# Redesigning a nanobody against an ABC transporter protein

The target is an ABC transporter ATP-binding protein from the Streptomyces griseus group.

Target sequence: MDFRCRPGTITALVGASGSGKTTVANLAARLWDVDSGAVRIGGADVRDLGSDRVMGLVTTVHQDVYLFDGTVRFNVTLGRPEATDAEVWAALAAAQCDDMVRALPGGLGHQLADGGSGLSGGQRQRLSIARALLKDSPVLILDEAVAAVDPRTEARIQEALARLVAGRTTVVIAHRLDTVREVDRIVVLAGGAVEAAGTHDELFTTSPTYRALLDTHSTQDVPTV

Starting nanobody sequence: QVQLVESGGGLVQAGGSLRLSCTASGRTLSNAGMAWFRQAPGKERDRVSAIRPNGSFIWYHDSVKGRFTISRDNAKNTVYLQMNSLKPEDTAVYYCAASGRIFFSKESDYDYWGQGTQVTVSS

A model of the two together, with the target as the first chain:
Amino acid sequence: MDFRCRPGTITALVGASGSGKTTVANLAARLWDVDSGAVRIGGADVRDLGSDRVMGLVTTVHQDVYLFDGTVRFNVTLGRPEATDAEVWAALAAAQCDDMVRALPGGLGHQLADGGSGLSGGQRQRLSIARALLKDSPVLILDEAVAAVDPRTEARIQEALARLVAGRTTVVIAHRLDTVREVDRIVVLAGGAVEAAGTHDELFTTSPTYRALLDTHSTQDVPTV
Amino acid sequence: QVQLVESGGGLVQAGGSLRLSCTASGRTLSNAGMAWFRQAPGKERDRVSAIRPNGSFIWYHDSVKGRFTISRDNAKNTVYLQMNSLKPEDTAVYYCAASGRIFFSKESDYDYWGQGTQVTVSS
Repeated sequence: MDFRCRPGTITALVGASGSGKTTVANLAARLWDVDSGAVRIGGADVRDLGSDRVMGLVTTVHQDVYLFDGTVRFNVTLGRPEATDAEVWAALAAAQCDDMVRALPGGLGHQLADGGSGLSGGQRQRLSIARALLKDSPVLILDEAVAAVDPRTEARIQEALARLVAGRTTVVIAHRLDTVREVDRIVVLAGGAVEAAGTHDELFTTSPTYRALLDTHSTQDVPTV
Repeated sequence: QVQLVESGGGLVQAGGSLRLSCTASGRTLSNAGMAWFRQAPGKERDRVSAIRPNGSFIWYHDSVKGRFTISRDNAKNTVYLQMNSLKPEDTAVYYCAASGRIFFSKESDYDYWGQGTQVTVSS
């Protein structure tokens, strides 16, 4: 599987369940040797870069957040262990969760266990966004799912994600198409391969697969002129 | 608290031009998607144009393509709509709106709204 993401843009991966969206994201996040091709990041082939270099260039924000046993500070600083407390608090604030961490017993020193099960899904997700902000990788892979949460928590998560996306090359794994019409590029996956790529307007006219995806559950019903 | 204040509306002859401005206070817009909406009497409010925080993606409704230009100046916390070749059909209240979301194609995606400025295009 082969596709390119232009620097500083948002690319949405769309396709039916089982089309390879998660596989493509996982390949970009890990050094790997794909039977059918290579993943490129910013014009460089991933296989041409060392494993540590690829991990430093790419951050992934997953739908299902995993937090390690350890402090809040440890979890937020995974990608930058040398970060100062001031930098950690700035990342938490940008992720809309500094108030939550201040309320925890011990603040940054609060101990997390069992994958962070003592926190709500929205709290865990905002901590993972803080982790991603602090790592500050040029390439971001984002799973577009938001945990089922109240509207106020959703708004906080959306603001944190928008802050994270700003200025980075982003690949969004799109599960619903009604909000992705305005990305820089859409990549349509079918059968583990790129079937089509382009803007919404281009794909709407040129890709029957894309139109079929829109028809099932992906767009608002808006009268066309 | 984010407050959006539009200016630059008014009465203009068909074929004329206006430049709308929208300035935010209370919070920077540099990370917000911005849009202009308009509502003509008896009609639903429609999105006219939208721009990403970094300006990399700009959208125009088909009815205004080639005539309207959206731009932003993040240092001034301001978004603009240059409206050229105005038609009587462009008569509406124009609203500035801001979204904290990554994706903001629907009216419901905008959390902050200005009070609106009237644009009237006489024939």

All structures and binding outcomes here are computed predictions, and none comes from an experiment.

## 1. What do I to T at position 102 and S to D at position 105 do?

The nanobody is predicted to bind far worse, so the starting design remains the parent sequence. In its CDR3 loop, I102 rests against the target's L161, A162 and V165, and S105 against target E182. The variant has no reliable pose, but threonine plausibly suits that hydrophobic patch less well, and aspartate may repel E182.

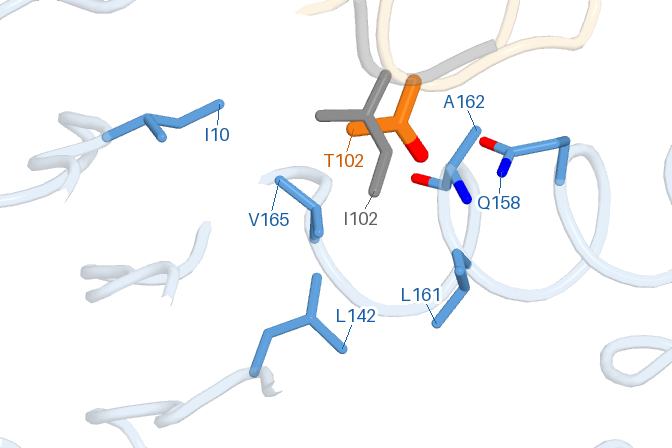
I to T at position 102, with the old side chain gray, the new one orange and target residues, including L161, A162 and V165, blue. Throughout, dashed lines are the polar contacts of just the one model drawn; the discussion ignores those that don't recur across predictions.

## 2. How do N to R at position 31 and F to R at position 57 fare?

The modelled interaction gets weaker, and the pair is dropped. In CDR1, N31 only grazes the target, whereas R31 brings a like charge near target R163. In CDR2, R57 trades packing against target E182 for a hydrogen bond to the backbone of target V183. Repulsion or lost packing could be responsible.

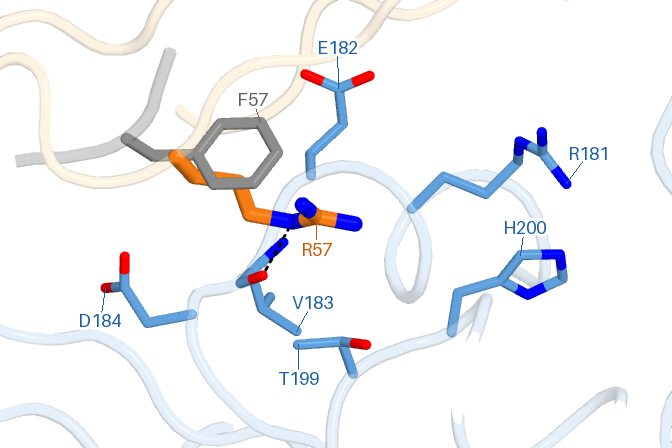
F to R at position 57, with target E182, V183 and D184.

## 3. What about G to F at position 100 and I to V at position 102?

Together they are predicted to improve binding, and both enter the parent sequence. F100 lies against target E159, which glycine hardly reaches, while V102 keeps isoleucine's hydrophobic partners. The binder's R52 also gains a salt bridge to target D184, though its F103 leaves target E144. The added aromatic surface may help, but neither substitution is tested alone.

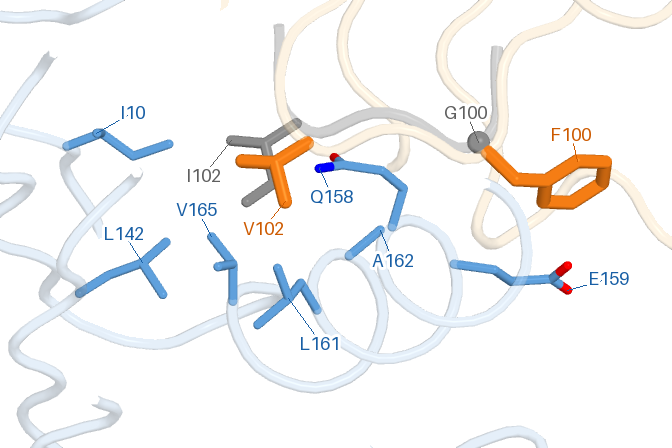
G to F at position 100 and I to V at position 102, with target E159, L161, A162 and V165.

## 4. What happens with R to L at position 101?

This substitution is predicted to be very harmful and is discarded. Leucine preserves arginine's packing against target Q158 but cannot form its salt bridge with target E154. The binder also loses links to target E182 and D184, which a salt bridge from its K106 to target D178 apparently cannot offset.

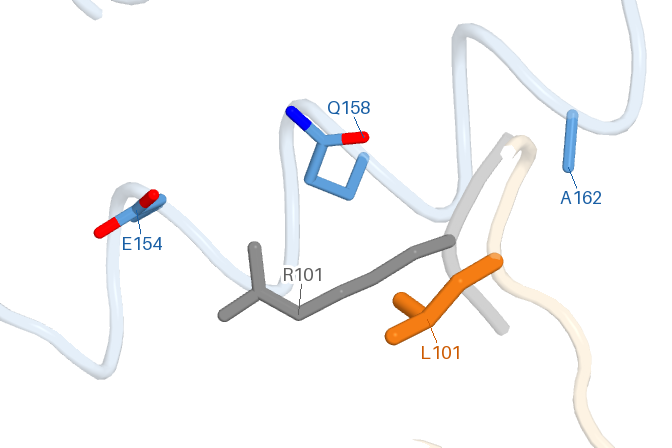
R to L at position 101, with target E154 and Q158.

## 5. What comes of F to W at position 100 and S to R at position 105?

The variant is predicted to bind better and becomes the parent sequence. W100 still leans on target E159. R105 stays against target E182, but gives up serine's hydrogen bonds to target D178 and E182 and approaches the target's positive R181. These contacts do not explain the gain, although arginine may suit the mostly acidic surroundings.

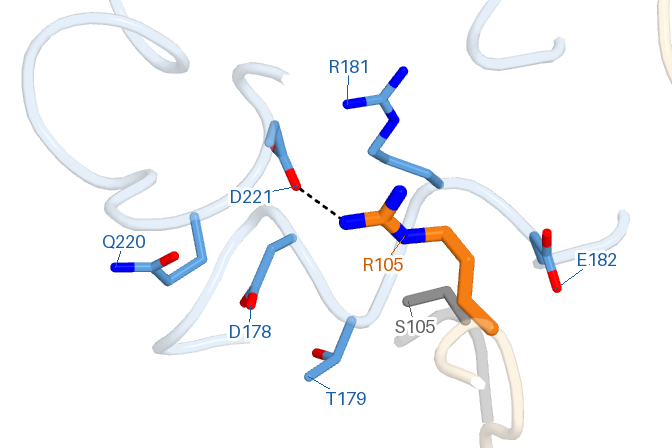
S to R at position 105, with target D178, R181 and E182.

## 6. How do R to I at position 52 and F to S at position 57 affect binding?

Predicted binding falls sharply, leaving the parent sequence unchanged. R52 touches the target's I10, hydrogen bonds to its E182 backbone and pairs with its D184, while F57 covers target residues E182 to D184. The variant cannot be placed confidently, perhaps because CDR2 loses a charge and a ring at once.

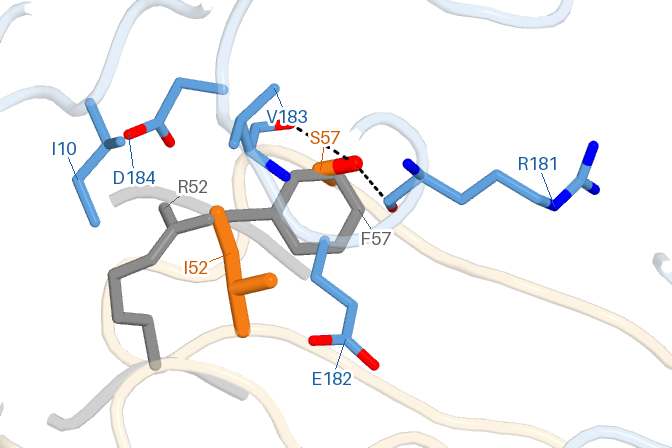
R to I at position 52 and F to S at position 57, with target I10, E182 and D184.

## 7. What does R to D at position 101 do?

It is predicted to impair binding severely and is not kept. No dependable pose emerges. Aspartate would put a short, negative side chain where arginine pairs with target E154 and lies along target Q158, probably turning attraction into repulsion.

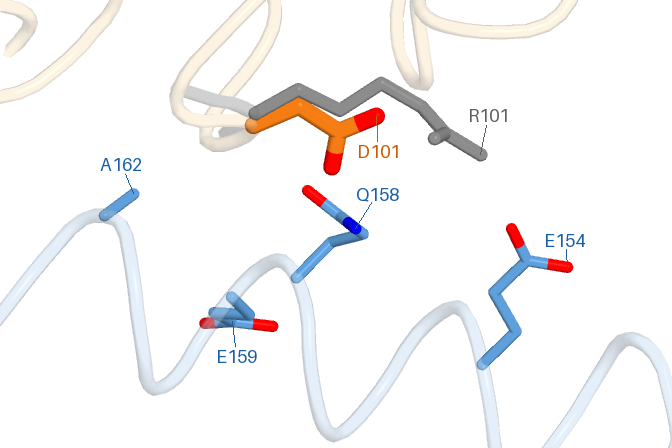
R to D at position 101, with target E154, Q158 and E159.

## 8. What follows from F to G at position 57 and R to S at position 105?

The nanobody is predicted to bind worse, so the parent sequence stands. G57 replaces the ring's packing with a backbone hydrogen bond to target D184. S105 escapes the like charge of target R181 and hydrogen bonds to target D178 and E182. These bonds seem not to repay the loss of two large side chains.

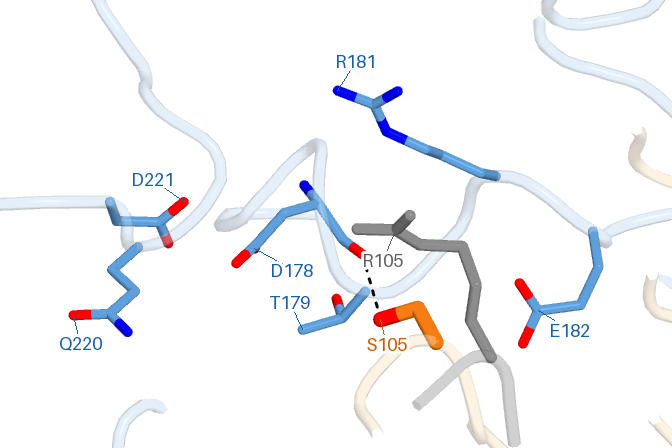
R to S at position 105, with target D178, T179 and E182.

## 9. How does F to L at position 103 fare?

The modelled interaction weakens, and phenylalanine stays. Both side chains contact target T179 and V183, though leucine may fill the space less fully. The binder's N54 and S56 also lose their hydrogen bonds to target G8 and D184.

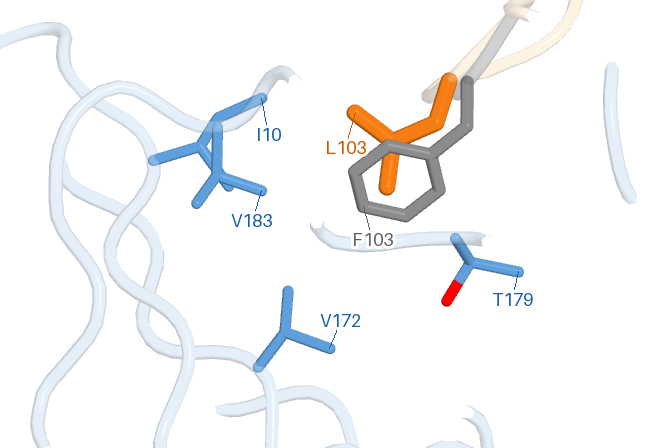
F to L at position 103, with target T179 and V183.

## 10. What about N to E at position 54 and F to L at position 57?

The pair is predicted to be harmless but no real improvement, and is not adopted. E54 exchanges a hydrogen bond to the target's G8 backbone for packing against target A166 and G167. L57 only brushes the surface that F57 covers. New contacts from the binder's W100 and F103 may help compensate.

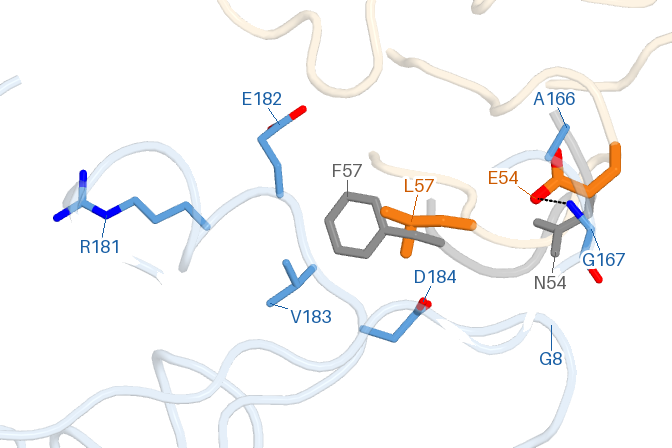
N to E at position 54 and F to L at position 57, with target G8, A166, G167 and E182.

## 11. What happens with V to H at position 102 and F to G at position 103?

This variant is predicted to bind far worse and is set aside. In the parent sequence, V102 meets target L161, A162 and V165, and F103 meets target T179 and V183. Without a trustworthy pose, the likeliest reading is that a polar ring and a missing side chain undo this packing.

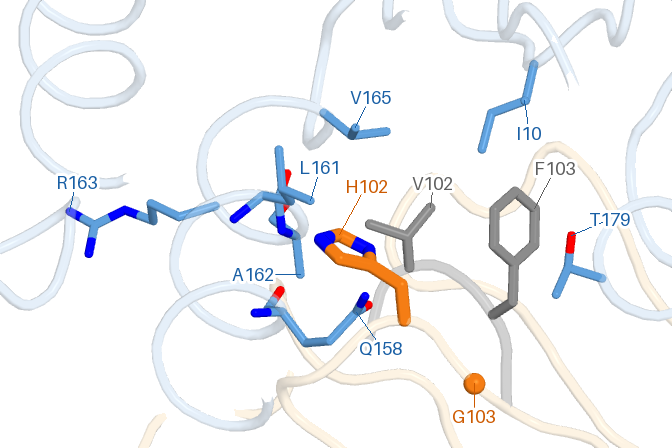
V to H at position 102 and F to G at position 103, laid onto the parent sequence's pose, with target L161, V165 and T179.

## 12. What does S to N at position 56 change?

Predicted binding is about the same, and serine stays. S56 hydrogen bonds to target D184, whereas N56 bonds to the backbone of target G8, a contact the binder's N54 loses. These polar contacts seem able to rearrange at little cost.

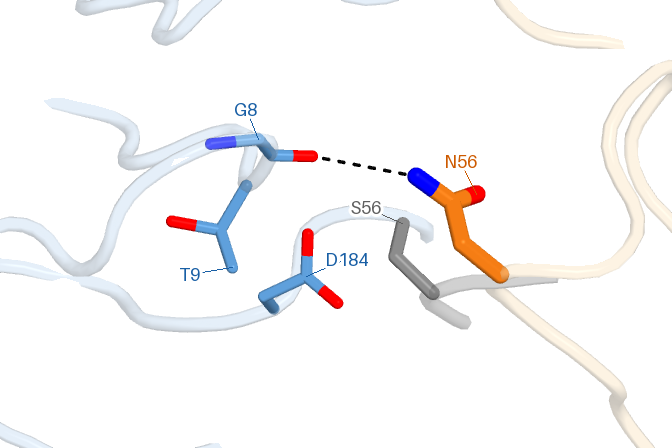
S to N at position 56, with target G8 and D184.

## 13. How does F to N at position 57 affect binding?

The substitution is predicted to be harmful and is dropped. Asparagine hydrogen bonds to the target's E182 backbone but loses the ring's packing, and the binder's N54 and S56 lose their hydrogen bonds. This single change suggests that nonpolar bulk is worth more here than a polar contact.

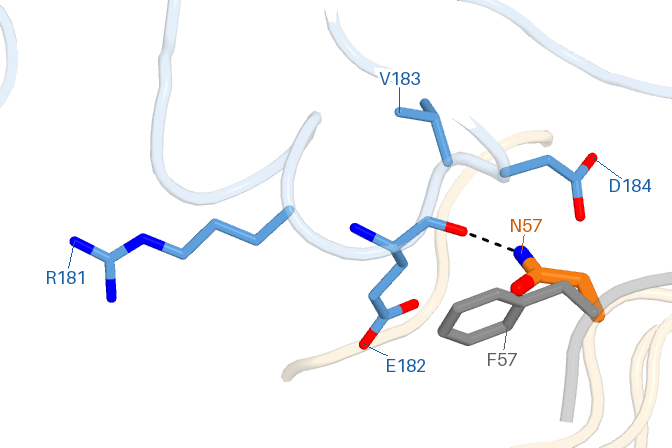
F to N at position 57, with target E182, V183 and D184.

## 14. What comes of R to S at position 52 and S to W at position 56?

The modelled interaction gets much weaker, and neither substitution is kept. The pose is uncertain, but serine is probably too short to replace R52's contacts, and tryptophan may crowd the spot where S56 bonds to target D184.

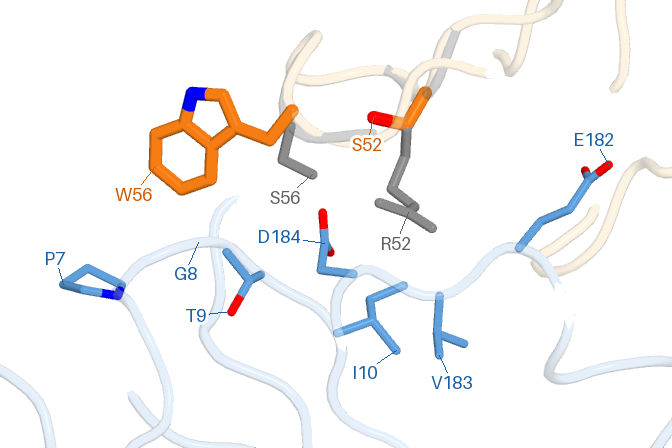
R to S at position 52 and S to W at position 56, laid onto the parent sequence's pose, with target I10, E182 and D184.

## 15. What do W to Y at position 100 and R to Y at position 101 do?

They are predicted to impair binding greatly, so the parent sequence holds. The tyrosines preserve packing against target E159 and Q158, but the salt bridge to target E154 disappears, as does the bond from binder S56 to target D184. Rounds 4 and 7 make the loss of arginine the likelier cause.

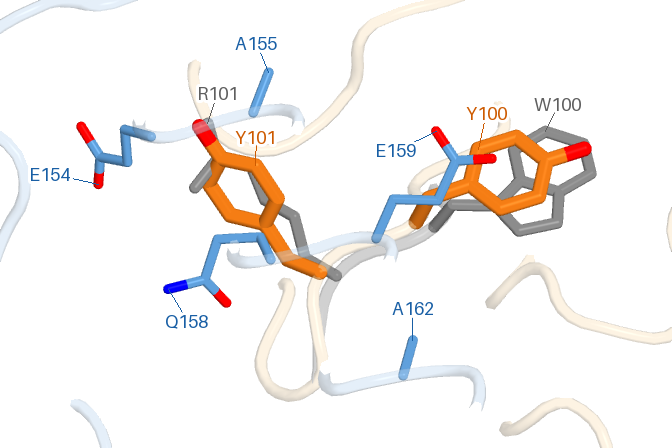
W to Y at position 100 and R to Y at position 101, with target E154, Q158 and E159.

## 16. How do F to D at position 57 and F to G at position 104 fare?

Binding is predicted to be far worse, with no convincing pose, and the pair is discarded. D57 would replace a ring with a negative charge beside target E182 and D184. F104 only skims target E182, but glycine there could loosen CDR3.

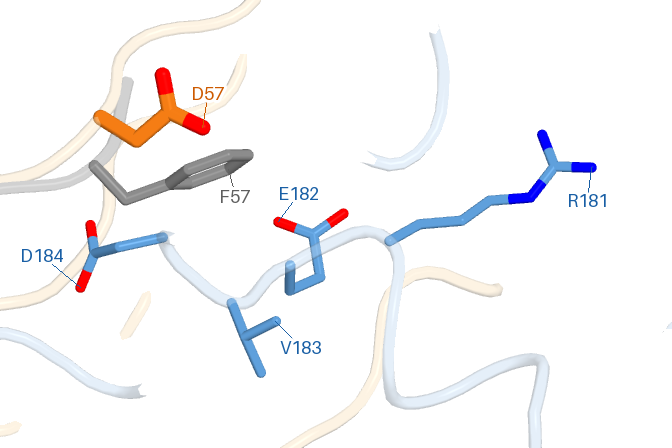
F to D at position 57, with target E182 and D184.

## 17. What happens with V to L at position 102?

This substitution is predicted to be helpful and joins the parent sequence. Leucine keeps valine's contacts with target L161, A162 and V165, and the binder's backbone at positions 102 and 103 now hydrogen bonds to target Q158. The longer side chain may seat the loop better. Meanwhile, the binder's R101 gains contact with target A155 and loses its salt bridge to target E154, so that bridge alone may not explain arginine's value.

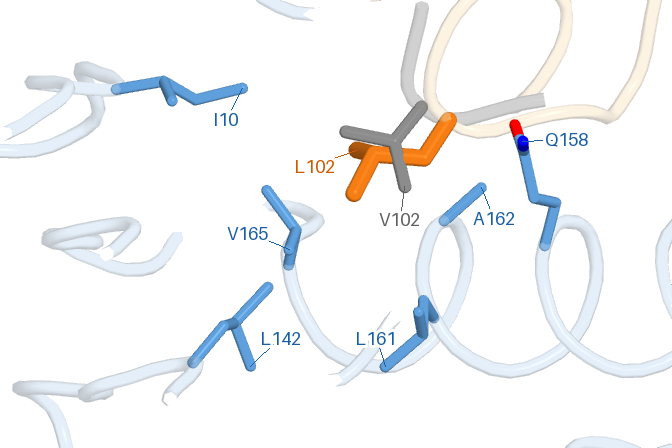
V to L at position 102, with target Q158, L161, A162 and V165.

## What does this target want from a binder?

The best design comes from round 17. It carries G to W at position 100, I to L at position 102 and S to R at position 105, and is predicted to bind far better than the start, with a confidently modelled interface.

Final sequence: QVQLVESGGGLVQAGGSLRLSCTASGRTLSNAGMAWFRQAPGKERDRVSAIRPNGSFIWYHDSVKGRFTISRDNAKNTVYLQMNSLKPEDTAVYYCAASWRLFFRKESDYDYWGQGTQVTVSS

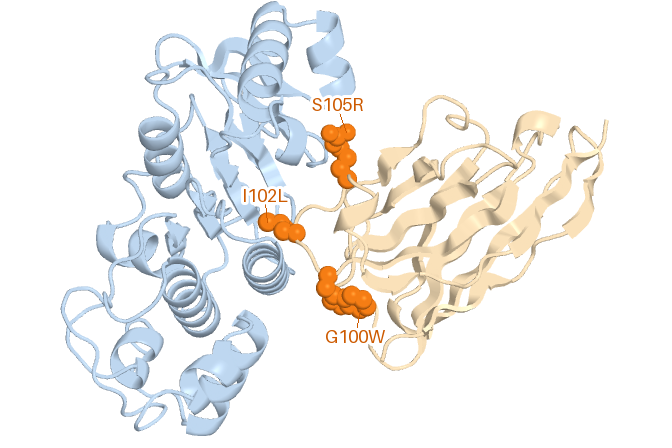
The final complex, with the target pale blue, the binder pale orange and side chains that differ from the start as orange spheres.

The predictions favor a CDR3 with a hydrophobic center: leucine at position 102 against the target's helical L161, A162 and V165, and phenylalanine at 103 against its V146, T179, V180 and V183. Arginine at 101 outperforms every replacement tried. Tryptophan at 100, on target E159, and arginine at 105, beside target D178 and E182, are favored together, though their separate contributions are unknown.

In CDR2, the predictions favor arginine at 52 and a nonpolar side chain, preferably phenylalanine, at 57, both facing the target's E182 to D184 stretch. The case for R52 rests on paired substitutions only. Positions 54 and 56 tolerate some polar alternatives. The predictions argue against placing aspartate near the target's acidic residues, removing R52 or R101, and trading hydrophobic packing for small or polar side chains, even when a new hydrogen bond comes in return.